# Minibinder mutations against a Paenibacillus SMI1/KNR4 family protein

The target is an SMI1/KNR4 family protein from Paenibacillus.

Target sequence: MSEFSESYHLVGKDRREGIALLTRAGLSGYVYPAINDWITLLPSGPIYTQNEELIANNHGMLLYYAYAEDHGWSFSLYEGDKLICRYDCSWDEEIVHDVSELHAERLLAFINSRPGRQQDVTDEQLMKALSITDFEELFEQVPAYQFAQWLGLTHYEWQSHDYIERDFEESLDYITDSGVVKV

Starting binder: RRMFLRIKDPEYLRELREFLEENGGDPEFIDMLDKILSGEADDETIREYFKKNRESVIQQVYKFYLSLPRPPR

Computed backbone of the complex, before any changes:
Amino acid sequence: MSEFSESYHLVGKDRREGIALLTRAGLSGYVYPAINDWITLLPSGPIYTQNEELIANNHGMLLYYAYAEDHGWSFSLYEGDKLICRYDCSWDEEIVHDVSELHAERLLAFINSRPGRQQDVTDEQLMKALSITDFEELFEQVPAYQFAQWLGLTHYEWQSHDYIERDFEESLDYITDSGVVKV
Amino acid sequence: RRMFLRIKDPEYLRELREFLEENGGDPEFIDMLDKILSGEADDETIREYFKKNRESVIQQVYKFYLSLPRPPR
């Protein structure tokens, strides 16, 4: 069994901003308490397809993050409803990197603006993570996790609407302890 | 790790195929899995199918994994 993770992350200090975004978009889903100025959102809907209603109703900085161990990983950064940076990597068979909308300088500025960072991420480090061509190195380094860690995300492993909904309905202790709320 | 390694494992494919049949999976995907299992599909045909249907394949494989016990973190 392979990992699948798909989540949205809104820059903010108050979970109420994430609840308001889901409400404006007319979406159900789950919202975590803010950590490291990130509010994690798990809207309902088809997986591995970016949620157009969520994006259209976004007023802040919103990150889409997806990691599918069998298939690849992807992120997109939005300012309001405007795409700022996008990266897609697929490896169904061969490793294919799509950096055509990466906008590395802007992405690095965003990464390095995150609170609590001890050292800046360099262009060399970023491009190395986004250009791995060897499968052994790819799964050893796990660039999707490295990217999430650079941003200070906390809810990025095995995080999806349906995984969390299943565990929320079962009232598992880790869900109760997380403070996640259903919208 | 990568989908093309998964499709070379017949037990994985049979489990996925059985799940899809029982849970209303895409008939075209089930047919493709049957052709892979029987050896009727060549690598070019398989590659083209997964390229054209990547999103649908990801969604259906996700549903299969969601039905399984969650692994330790």

All structures and outcomes here are computed predictions, with no measured affinity behind them.

(1) The mutation p.Phe50Leu, in the binder's fourth helix, is predicted to stabilize the complex. Phenylalanine has no lasting contact with the target, and leucine only grazes target Asp92, so direct contacts do not explain the gain. This variant becomes the incumbent, the best design so far.

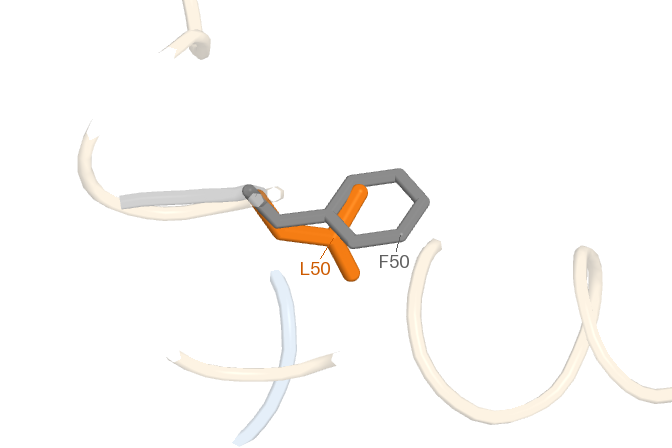
Close-up of p.Phe50Leu, with the old side chain gray and the new one orange; target residues, blue in close-ups, are too distant to appear here. Dashes in these pictures mark polar contacts in a single prediction; the text goes by what most predictions agree on, which may be fewer bonds.

(2) Combining p.Arg54Lys, p.Tyr62His and p.Arg73Met ranks worse, and the incumbent stays. In the fourth helix, Lys54 keeps the salt bridge to target Asp92 but loses arginine's hydrogen bond to the target's His71 backbone. His62 still bonds to target Ser160 but no longer packs against Ser160 or Asp162, while the terminal Met73 leaves target Tyr174. Any of these losses could contribute.

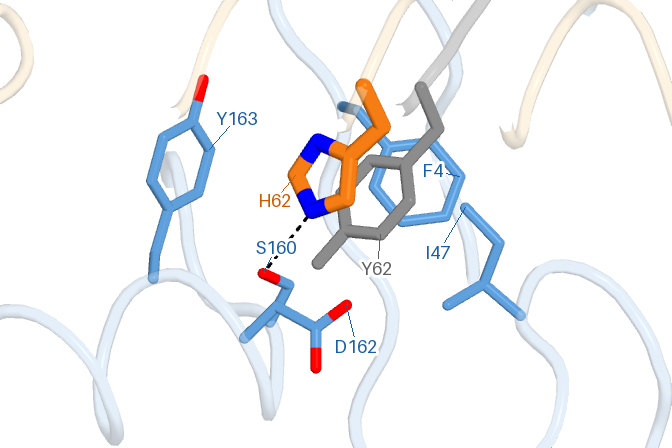
The p.Tyr62His site with target Phe4, Ile47, Ser160, Asp162 and Tyr163.

(3) A variant carrying p.Leu5Asp, p.Arg47Asn, p.Glu55Leu and p.Lys63Ser comes out ahead in the prediction and becomes the incumbent. In the fourth helix, position 55 trades a hydrogen bond to target Thr49 for packing against Tyr48, whose ring plausibly suits leucine. Asn47 still touches target Glu93, but the salt bridge goes, and one appears from binder Arg2. Positions 5 and 63 make no steady target contact before or after. No mutation can be credited individually.

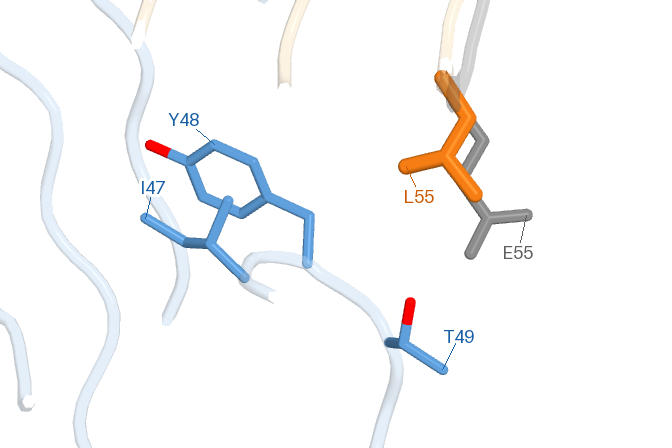
The p.Glu55Leu site with target Ile47, Tyr48 and Thr49.

(4) Together, p.Arg2Lys, p.Met3Ile and p.Arg6Leu are predicted to boost binding, and all are carried forward. Lys2, just before the first helix, keeps the packing against target Trp91, Glu93 and Phe135 and the bond to the Glu93 backbone, but not the salt bridge. Ile3 preserves methionine's contacts with target Asp70, His71 and Asp92. Leu6 rests against Asp70, giving up a salt bridge there and a hydrogen bond to target Ser2. The contacts offer no clear reason for the gain, but those salt bridges appear dispensable.

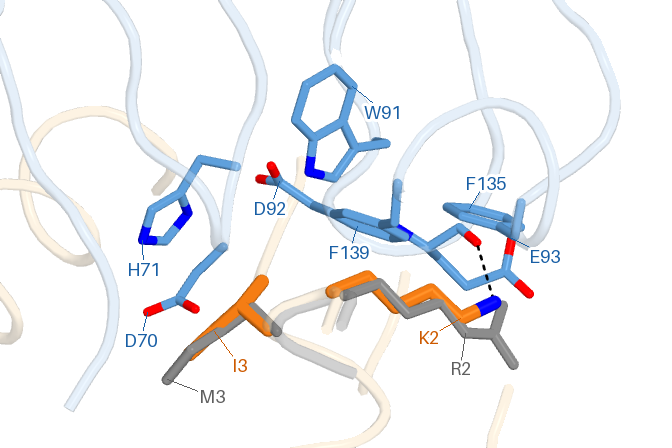
The p.Arg2Lys and p.Met3Ile sites with target Asp70, His71, Trp91, Asp92, Glu93, Phe135 and Phe139.

(5) With p.Ile3Asp, p.Arg54Leu and p.Arg70Tyr, the design ranks far worse and is dropped. No reliable binding arrangement is predicted, so the new contacts are unknown. The variant puts a negative charge where Ile3 lay against target Asp70 and Asp92, and removes the arginines paired with target Asp92 and Asp167. A poorer charge match to this acidic surface is a plausible cause.

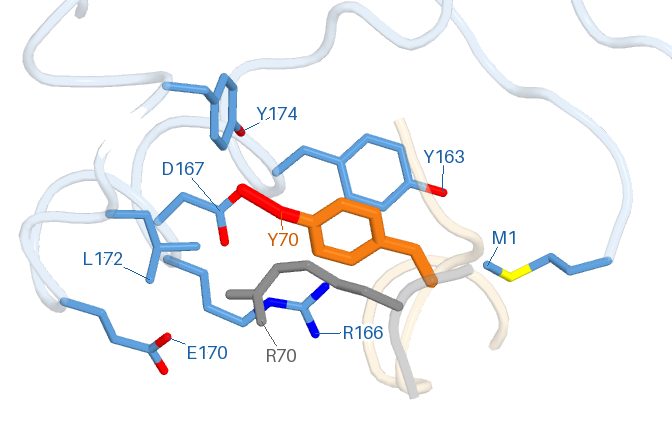
The p.Arg70Tyr site with nearby target residues, including Tyr163, Arg166, Asp167 and Tyr174.

(6) On its own, p.Tyr62Phe is predicted to destabilize the complex greatly and is not kept. Tyrosine packs against target Phe4, Ile47, Ser160, Asp162 and Tyr163, and hydrogen-bonds to Ser160 and Asp162. Phenylalanine loses both bonds and, while still touching target Phe4, lies instead against Tyr48, Ala68 and His71. Since only the hydroxyl is removed, that group probably holds the ring in its partly polar pocket.

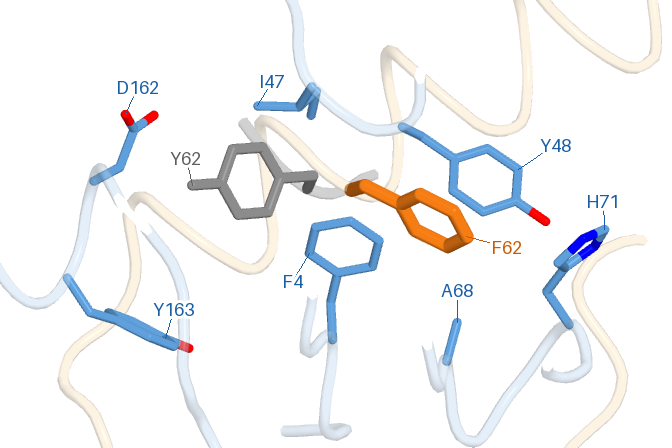
The p.Tyr62Phe site with target Phe4, Ile47, Tyr48, Ala68, His71, Asp162 and Tyr163.

(7) The set p.Ile3Gln, p.Phe4Tyr and p.Arg54Asp comes out far behind in the prediction, leaving the incumbent in place. In the first helix, Gln3 loses the backbone bond to target Asp70 and merely brushes Asp92. Tyr4 lacks the backbone bond to Asp92 and the packing against Glu93. Asp54 replaces a salt bridge with a negative charge near Asp92, which probably adds repulsion.

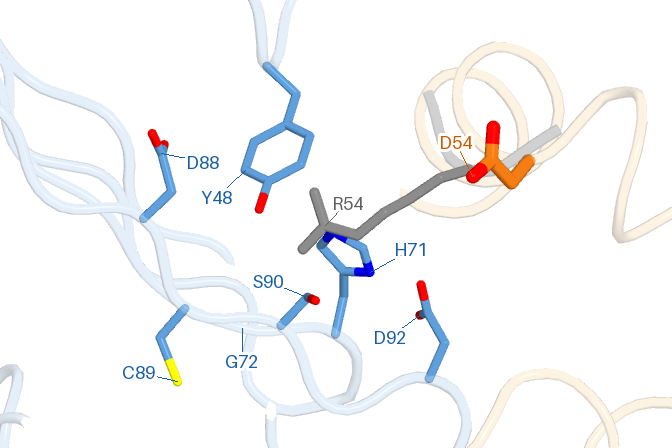
The p.Arg54Asp site with nearby target residues, including Tyr48, His71, Ser90 and Asp92.

(8) Introducing p.Lys2Leu, p.Phe4Met and p.Tyr65Arg is predicted to diminish binding sharply, and the variant is discarded. The binder shifts on the target: Leu2 leaves target Trp91, Glu93 and Phe135 for a backbone bond to Asp70, and Met4 makes no lasting contact. In the fourth helix, Arg65 replaces tyrosine's packing against target Met1, Ser2 and Asp70 with a hydrogen bond to Ser2 and a salt bridge to Asp70. These apparently cannot offset the losses.

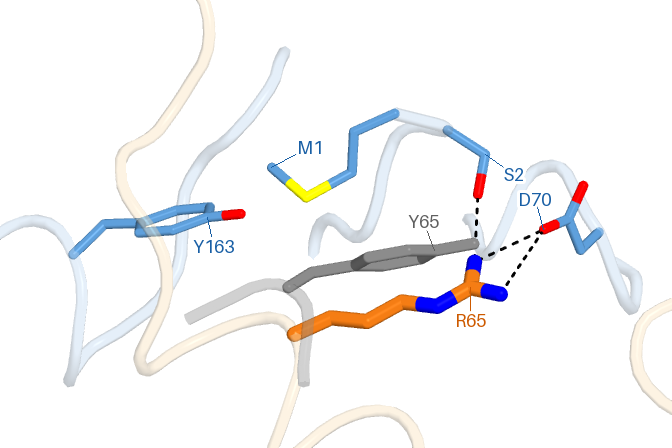
The p.Tyr65Arg site with target Met1, Ser2, Asp70 and Tyr163.

(9) The combination p.Lys2Ile, p.Leu6His, p.Leu68Phe and p.Pro69Ile ranks far worse and is set aside. The binder again shifts. Ile2 loses lysine's contacts and only skims target Asp70, which His6 no longer touches steadily. In the C-terminal loop, Phe68 leaves target Met1 and grazes Arg166, while Ile69 gains packing against Met1 and Tyr163 and a backbone bond to Arg166. Both shifted variants have an aliphatic residue at position 2, hinting that a basic side chain helps seat the binder.

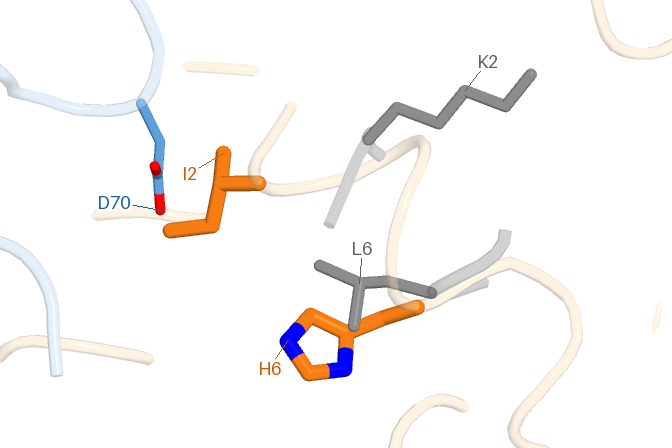
The p.Lys2Ile and p.Leu6His sites with target Asp70, the old binder overlaid on the new pose.

(10) A large predicted destabilization follows p.Ile3Tyr, p.Arg54Asn and p.Leu55Asn, so the incumbent stands. Tyr3 keeps the backbone bond to target Asp70 but packs only against His71. The short, neutral Asn54 hydrogen-bonds to target Asp92, without the salt bridge or the bond to the His71 backbone. Asn55 nearly loses target Tyr48. The cost may be shared among all three.

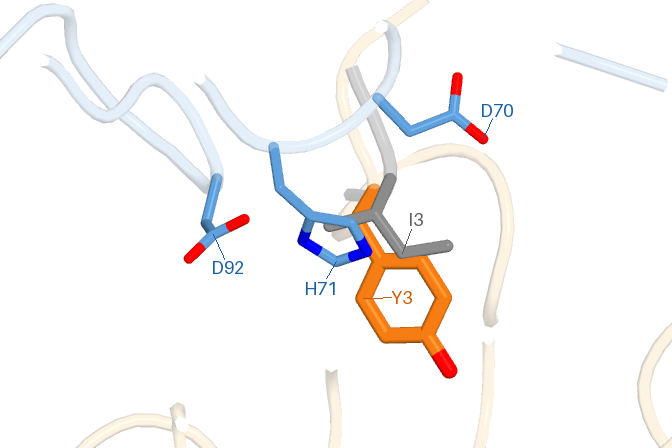
The p.Ile3Tyr site with target Asp70, His71 and Asp92.

(11) The single mutation p.Tyr62Leu comes out behind in the prediction and is not adopted. Leucine packs against target Phe4, Tyr48 and Ala68, and cannot reproduce tyrosine's hydrogen bonds to Ser160 and Asp162. This supports the inference that hydrophobic packing alone is insufficient here. The contacts do not explain why leucine costs less than phenylalanine.

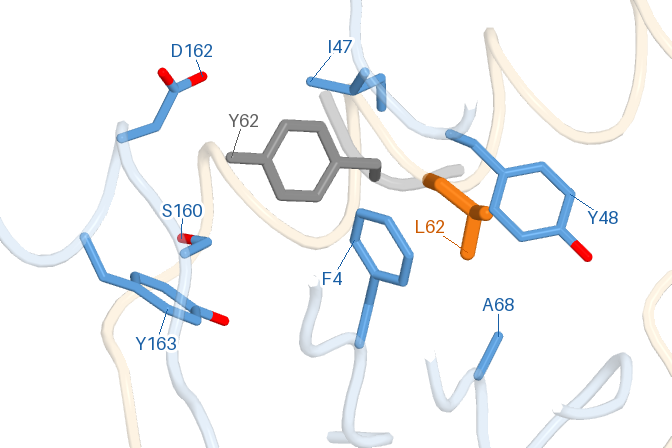
The p.Tyr62Leu site with target Phe4, Ile47, Tyr48, Ala68, Ser160, Asp162 and Tyr163.

(12) Predicted binding diminishes with p.Arg54Glu, p.Leu68Ala and p.Arg73His, and none is retained. Glu54 still touches target Asp92, but like charges replace the salt bridge, probably unfavorably. Ala68 exchanges packing against target Met1 for a backbone bond to Arg166, and His73 moves from target Tyr174 to Glu157 and Trp158. The effect of the charge reversal cannot be separated from these loop changes.

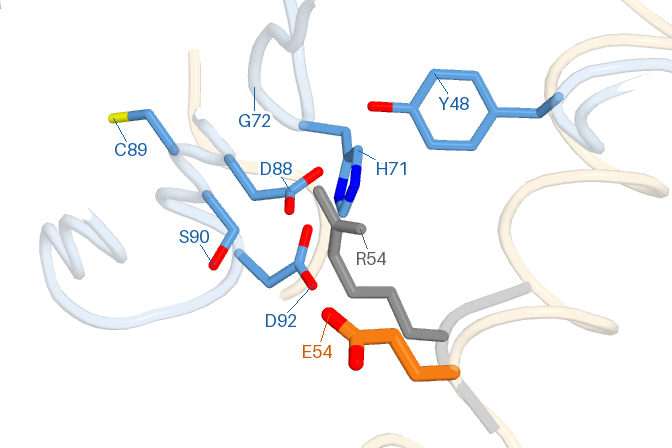
The p.Arg54Glu site with nearby target residues, including Tyr48, His71, Ser90 and Asp92.

(13) By itself, p.Phe4Leu ranks worse, so phenylalanine stays. The binder's Phe4 packs against target Glu93 and forms a backbone-to-backbone hydrogen bond with Asp92, whereas leucine only brushes Asp92. Phenylalanine may help position the start of the helix for that bond. Aromaticity alone seems insufficient, since the variant containing Tyr4 also loses it.

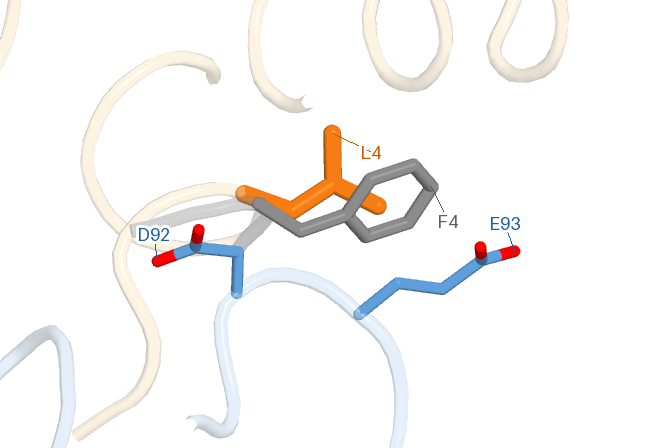
The p.Phe4Leu site with target Asp92 and Glu93.

(14) Jointly, p.Ile3Leu, p.Tyr62Phe and p.Pro71Lys are predicted to destabilize the complex, and the incumbent remains. Leu3 makes backbone bonds to target Asp70 and Asp92 but stops packing against Asp70 and His71. Phe62 again lies toward target Tyr48, Ala68 and His71, without tyrosine's hydrogen bonds. Lys71 leaves target Met1 for packing and a backbone bond at Trp158. The setback is smaller than with p.Tyr62Phe alone, so the accompanying mutations may partly compensate.

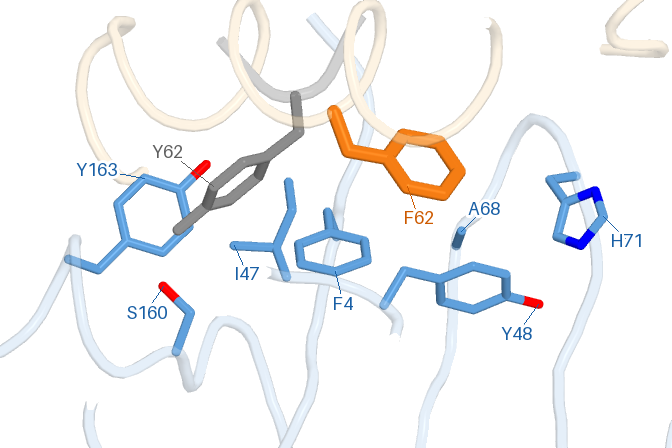
The p.Tyr62Phe site in this variant, with target Phe4, Ile47, Tyr48, Ala68, His71, Ser160 and Tyr163.

(15) The variant with p.Lys2Arg, p.Arg54Val and p.Ile58Thr falls far behind in the prediction and is dropped. Arg2 keeps lysine's contacts and adds target Asp92. In the fourth helix, Thr58 retains packing against target Tyr48 and His71 and gains a hydrogen bond to His71. Val54 touches Asp92 but loses both of arginine's polar links, and binder Tyr62 loses its bond to target Ser160. Since earlier incumbents tolerate Arg2, the helix mutations are likelier causes.

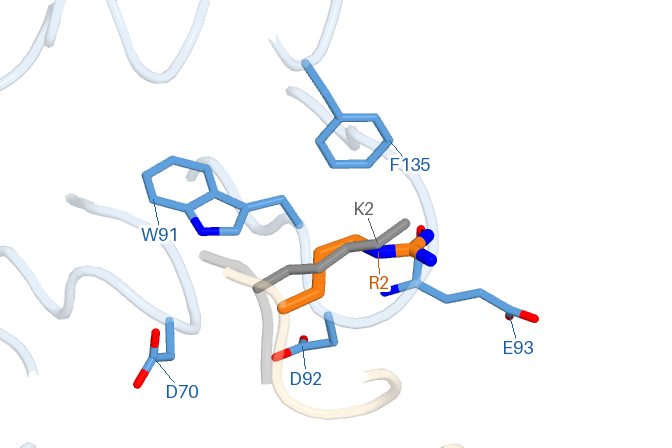
The p.Lys2Arg site with target Asp70, Trp91, Asp92, Glu93 and Phe135.

The best design overall is variant 4, which also carries the mutations of variants 1 and 3. It ranks far better than the starting binder, and its interface is predicted with confidence.

Final binder: RKIFDLIKDPEYLRELREFLEENGGDPEFIDMLDKILSGEADDETINEYLKKNRLSVIQQVYSFYLSLPRPPR

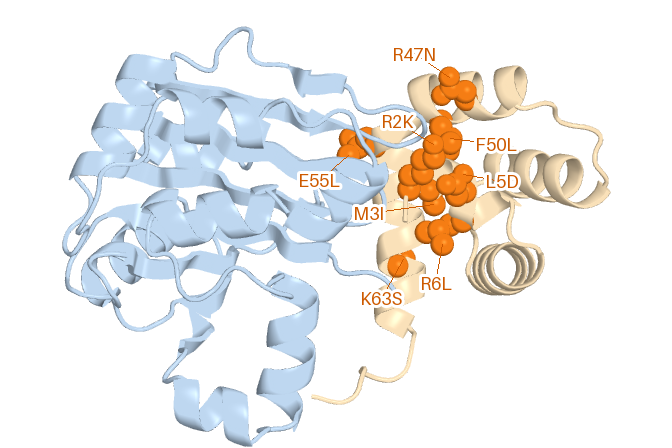
The final complex, with the target pale blue, the binder pale orange and side chains that differ from the start as orange spheres.

The predictions favor a binder that meets the target's acidic loops, around Asp70 and Asp92, with the start of its first helix. This calls for lysine or arginine at position 2, isoleucine or methionine at 3, and phenylalanine at 4, the last two positions supplying backbone hydrogen bonds. On the fourth helix, the clearest preference is Tyr62, combining ring packing with hydrogen bonds to target Ser160 and Asp162. Arg54 also appears favored, reaching both target Asp92 and the His71 backbone: every variant replacing it falls behind, although none changes it alone. Hydrophobic Leu55 and Ile58 against target Tyr48, and Tyr65 beside the target's N-terminus, have weaker support.

The predictions disfavor purely hydrophobic side chains at 62 and leucine at 4. With less certainty, they argue against acidic residues at 3 or 54 and aliphatic ones at 2. Not every nearby acid needs a salt bridge, since the favored design has neutral residues at 6 and 47.